# A nanobody against a Lactococcus LXG domain-containing protein

Target, an LXG domain-containing protein from Lactococcus: MKIKDNYERLQVRAGIDNVEKSLFETRTHLSGAISRTNFGSSGSKELQEAHTAFKAVDGLLYEATRELRDIEDMF

Starting nanobody, numbered sequentially along the chain: QVQLVETGGGLVQAGGSLRLSCAASGNISSIDDMGWFRQAPGKQRELVAAITRSLKAFYADSVKGRFTISRDNTKGSVYLQMNSLKPEDTAVYYCAAGPLFLTEDDAAYWGRGTQVTVSS

Every structure and binding outcome described here was computed, and none was measured.

## Trial 1: Asp32Glu

The binder's Asp32, in CDR1, only grazed the target's Arg69. Replacing it with glutamate left predicted affinity about the same as that of the starting design, which served as the reference. Despite its longer reach, Glu32 made no lasting target contact, suggesting a peripheral position.

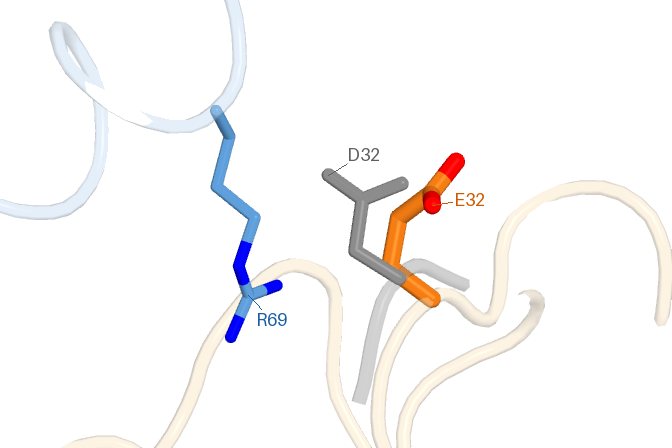
Asp32Glu near the target's Arg69, with the old side chain in gray, the new one in orange and target residues in blue. Dashes in these pictures mark polar contacts in a single prediction; the text goes by what most predictions agree on, which may be fewer bonds.

## Trial 2: Leu100Ile

In CDR3, Leu100 lay against the target's Tyr62, Thr65 and Arg66. Isoleucine here was predicted to be harmless but no better, so the reference kept leucine. Ile100 retained all three contacts and added Arg69. Either isomer could plausibly cover the tyrosine ring and the nonpolar parts of the neighboring side chains.

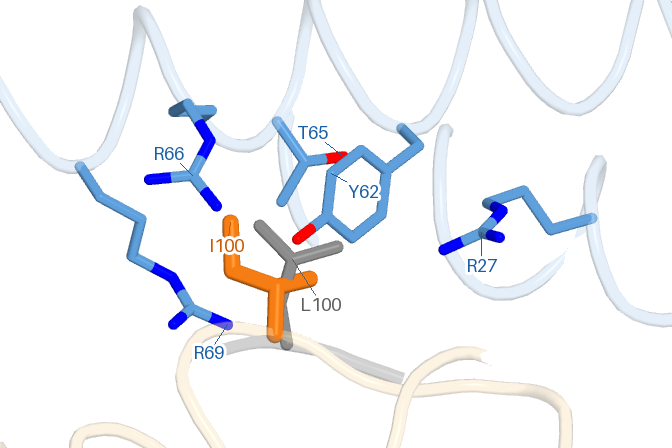
Leu100Ile with the target's Arg27, Tyr62, Thr65, Arg66 and Arg69.

## Trial 3: Asp33Ile

Asp33 of CDR1 formed a salt bridge with the target's Arg69. The isoleucine variant came out behind in the prediction and was dropped. Its position on the target became uncertain, probably because a hydrocarbon side chain cannot replace a carboxylate as the arginine's partner.

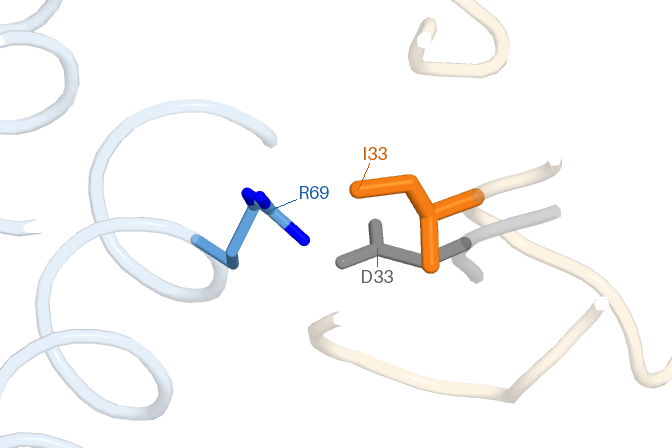
Asp33Ile beside the target's Arg69.

## Trial 4: Tyr59Leu

Tyr59, at the end of CDR2, made only glancing contact with the target's Phe24. With leucine in its place, predicted affinity held steady, and the reference stood. Leu59 was just as marginal a neighbor, so the aromatic ring apparently contributed little.

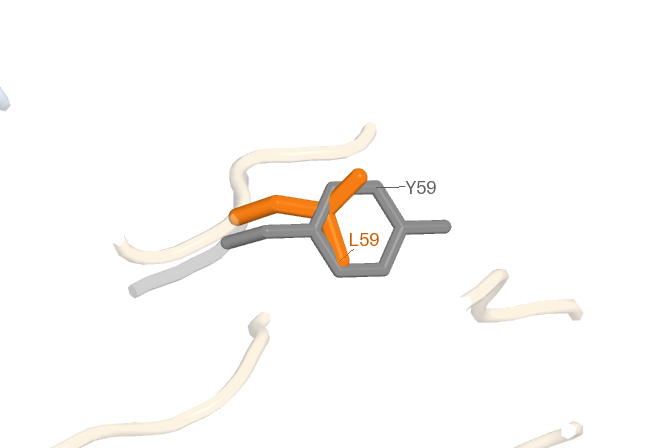
Tyr59Leu, with no target residue close enough to be drawn.

## Trial 5: Leu100Gly

This edit removed the CDR3 side chain that rested on the target's Tyr62, Thr65 and Arg66. Predicted affinity fell, and the variant was set aside. No reliable binding arrangement emerged. Glycine presumably left that surface uncovered, and may also have loosened the loop.

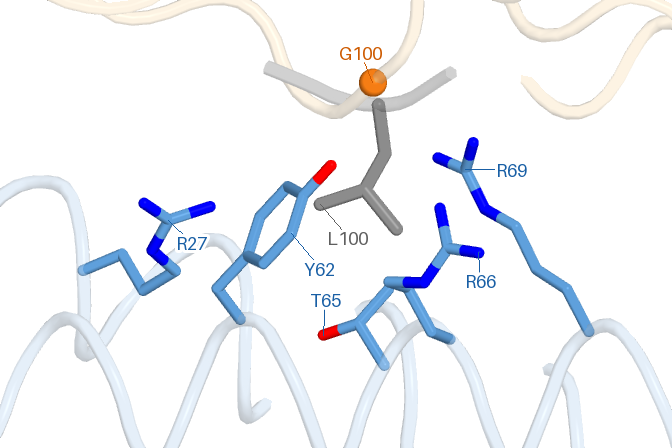
Leu100Gly with the target's Tyr62, Thr65, Arg66 and nearby residues.

## Trial 6: Asp105Gly

Asp105, farther along CDR3, had no persistent contact with the target. Glycine was computed to be neutral there and was not adopted. It made no contact either, which suggested that the interface did not depend on this side chain or its charge.

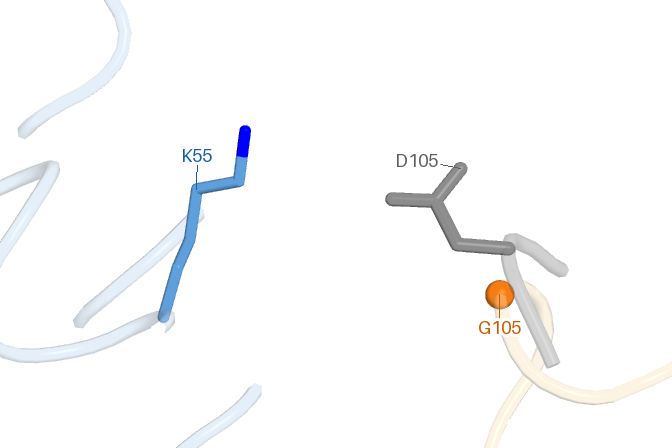
Asp105Gly with the target's Lys55.

## Trial 7: Tyr59Phe

This edit took the hydroxyl off the binder's Tyr59, which just brushed the target's Phe24. The variant came out level in the prediction, leaving the reference unchanged. Phe59 kept the same faint contact. As with leucine, the position seemed too far out for its chemistry to matter much.

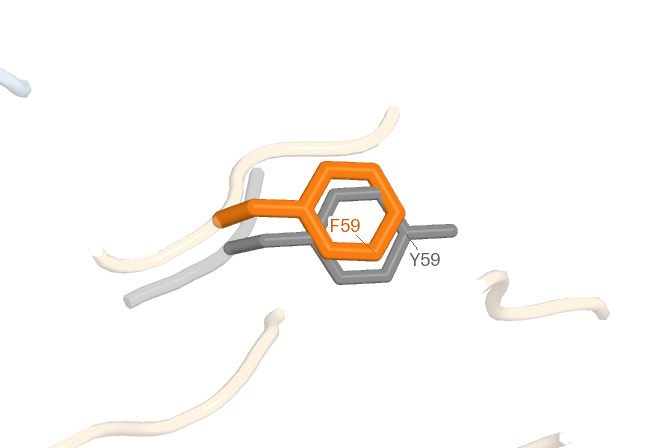
Tyr59Phe, with no target residue near enough to appear.

## Trial 8: Leu100Trp

Tryptophan replaced the binder's Leu100, the residue seated against the target's Tyr62, Thr65 and Arg66. The edit was computed to be unfavorable and was discarded. The complex could no longer be modelled with confidence, perhaps because the indole was too bulky. Taken with glycine and isoleucine, this pointed to a site suited to a medium-sized aliphatic residue.

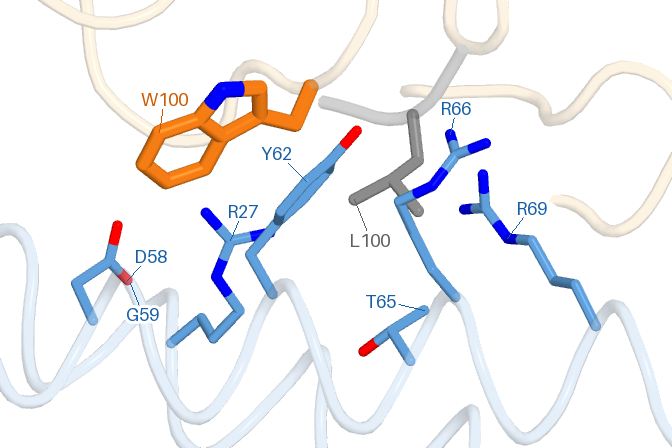
Leu100Trp among target residues including Asp58, Tyr62, Thr65 and Arg66.

## Trial 9: Leu102Tyr

Leu102 of CDR3 leaned on the target's Phe24 and Arg27. Predicted affinity hardly moved with tyrosine, and leucine stayed. Tyr102 touched the same two residues, so this spot apparently had room for a ring without rewarding it.

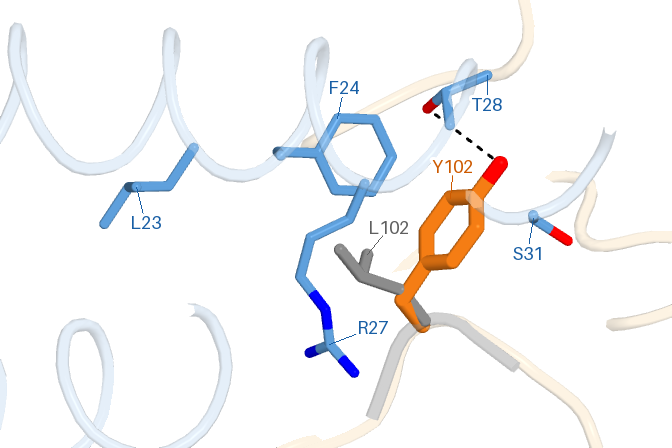
Leu102Tyr with the target's Phe24, Arg27 and their neighbors.

## Trial 10: Phe58Lys

The ring of Phe58, in CDR2, lay across the target's Glu20, Lys21 and Phe24. Lysine was predicted to be harmful and was not kept. The variant had no well-defined placement on the target. Although lysine might have paired with Glu20, it likely sacrificed the broad nonpolar contact and brought a like charge near Lys21.

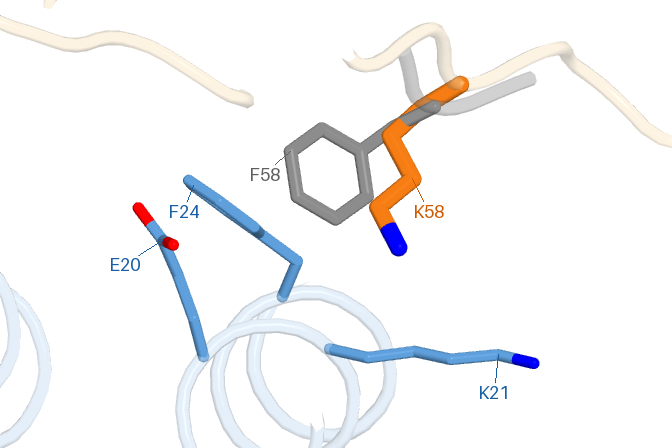
Phe58Lys facing the target's Glu20, Lys21 and Phe24.

## Trial 11: Asp105Asn

Here an amide replaced the carboxylate of the binder's Asp105, which had no stable partner on the target. The prediction showed no real difference, so the reference remained. Asn105 also stayed out of contact, although the binder's Thr103 now touched the target's Arg27. As with glycine, the charge looked dispensable.

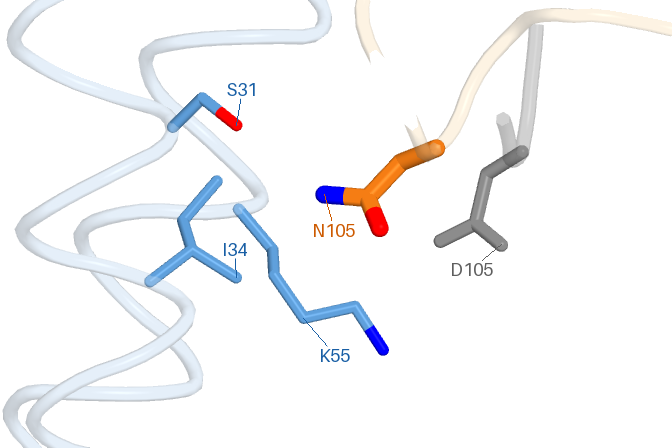
Asp105Asn with the target's Ser31, Ile34 and Lys55.

## Trial 12: Asp33Phe

Phenylalanine took the place of the binder's Asp33, the salt-bridge partner of the target's Arg69. Predicted affinity decreased, and aspartate was retained. The model gave no trustworthy docking. An aromatic ring can stack against arginine, but two different hydrophobic residues had now fared worse here, suggesting that the charge pair mattered.

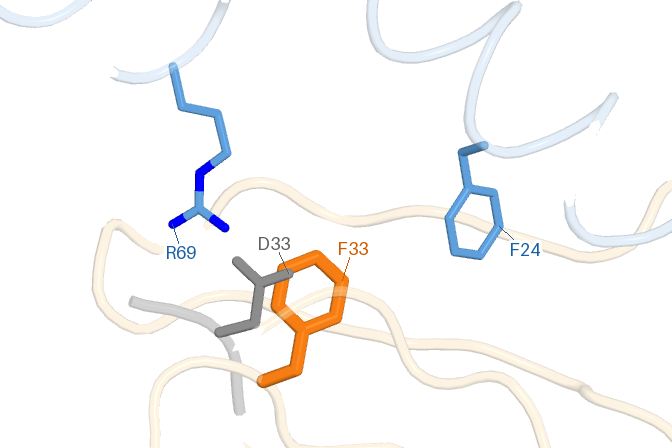
Asp33Phe with the target's Phe24 and Arg69.

## Trial 13: Thr52Arg

Thr52 of CDR2 sat against the target's Arg69. With arginine there, the design came out behind in the prediction and went no further. Its binding geometry was unresolved. A much longer side chain may have crowded the site, and repulsion from Arg69 could have added to the cost.

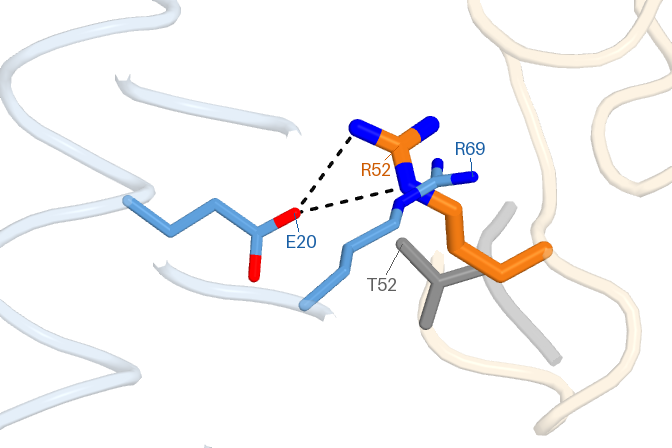
Thr52Arg with the target's Glu20 and Arg69.

## Trial 14: Pro99Tyr

Pro99, in CDR3, only skimmed the target's Tyr62 and Arg69. Tyrosine was predicted to be helpful, and this variant became the reference. Tyr99 settled against the target's Arg66, and the backbone of the binder's Leu100 gained a hydrogen bond to the target's Arg27. The ring probably offered Arg66 a broad face to lie on, while losing proline may have let the loop adjust.

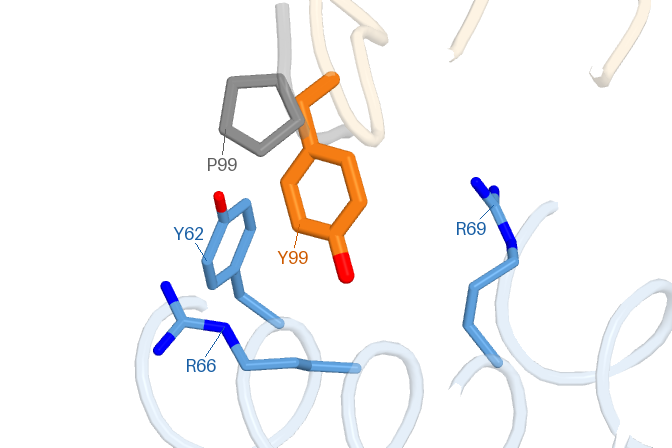
Pro99Tyr with the target's Tyr62, Arg66 and Arg69.

## Trial 15: Thr52Tyr

In the reference, now carrying Tyr99, the binder's Thr52 made only light contact with the target's Arg69. Predicted affinity fell sharply with tyrosine at position 52, so threonine stayed. No dependable model of the complex resulted. Since tyrosine is uncharged, bulk was the simplest explanation that also covered the arginine variant.

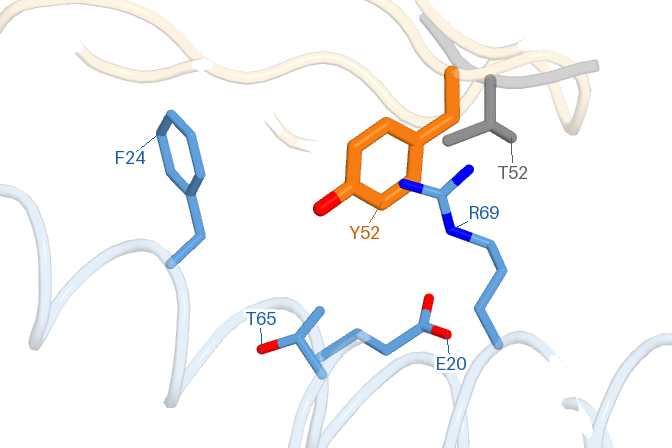
Thr52Tyr with the target's Glu20, Phe24, Thr65 and Arg69.

## Trial 16: Leu100Ile

Beside Tyr99, the binder's Leu100 contacted the target's Tyr62, Thr65 and Arg66, and its backbone hydrogen-bonded to Arg27. On changing it to isoleucine, predicted affinity rose by a large margin, and the variant became the reference. Ile100 kept the three packing contacts and added Arg69, while the hydrogen bond was no longer seen.

These were the same contacts isoleucine had made in trial 2, where it brought no predicted gain, so they did not explain the difference. The two backgrounds differed only at position 99, and tyrosine there may have shaped the loop to suit a beta-branched neighbor.

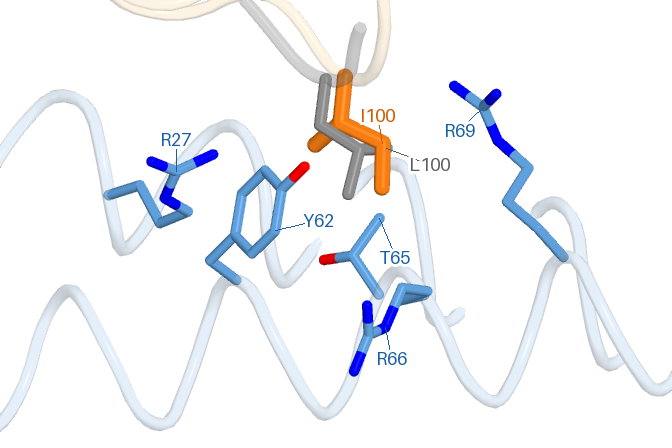
Leu100Ile in the Tyr99 background, with the target's Arg27, Tyr62, Thr65, Arg66 and Arg69.

## The final design: Pro99Tyr + Leu100Ile

The best design of the run: QVQLVETGGGLVQAGGSLRLSCAASGNISSIDDMGWFRQAPGKQRELVAAITRSLKAFYADSVKGRFTISRDNTKGSVYLQMNSLKPEDTAVYYCAAGYIFLTEDDAAYWGRGTQVTVSS

It came out far ahead of the starting nanobody in the prediction, with an interface modelled at moderate confidence. Some unedited residues had also changed their contacts. The binder's Lys64 now formed a salt bridge with the target's Glu25, whereas two starting contacts, from the binder's Gln44 to the target's Ser35 and from its Asp106 to the target's Arg27, were no longer seen.

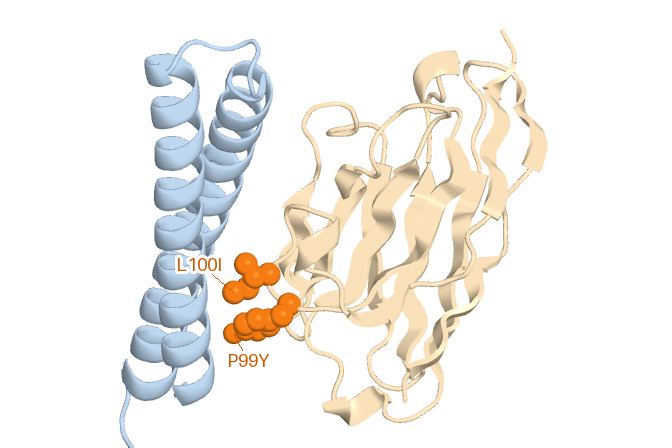
The final complex, with the target in pale blue, the binder in pale orange and the side chains that differ from the start as orange spheres.

## What the target wants from a binder

The predictions favored close CDR3 packing on the helical surface formed by the target's Tyr62, Thr65, Arg66 and Arg69. Tyrosine at binder position 99 and a medium-sized aliphatic residue at 100 served best, with isoleucine surpassing leucine only alongside Tyr99. Around the target's Arg69, they favored an acidic residue at binder position 33 and a small one at 52. The target's Glu20, Lys21 and Phe24 suited the binder's aromatic Phe58, while binder position 102 accepted leucine or tyrosine against the target's Arg27.

Other modelled contacts went untested. The binder's Lys56 paired with the target's Asp17, Glu20 and Glu72, its Ser54 hydrogen-bonded to Glu72, and its Leu47 rested on Phe24.

Edits at binder positions 32, 59 and 105 made little predicted difference. The predictions argued against hydrophobic replacements for the binder's Asp33, bulky residues at 52, lysine at 58, and either glycine or tryptophan at 100.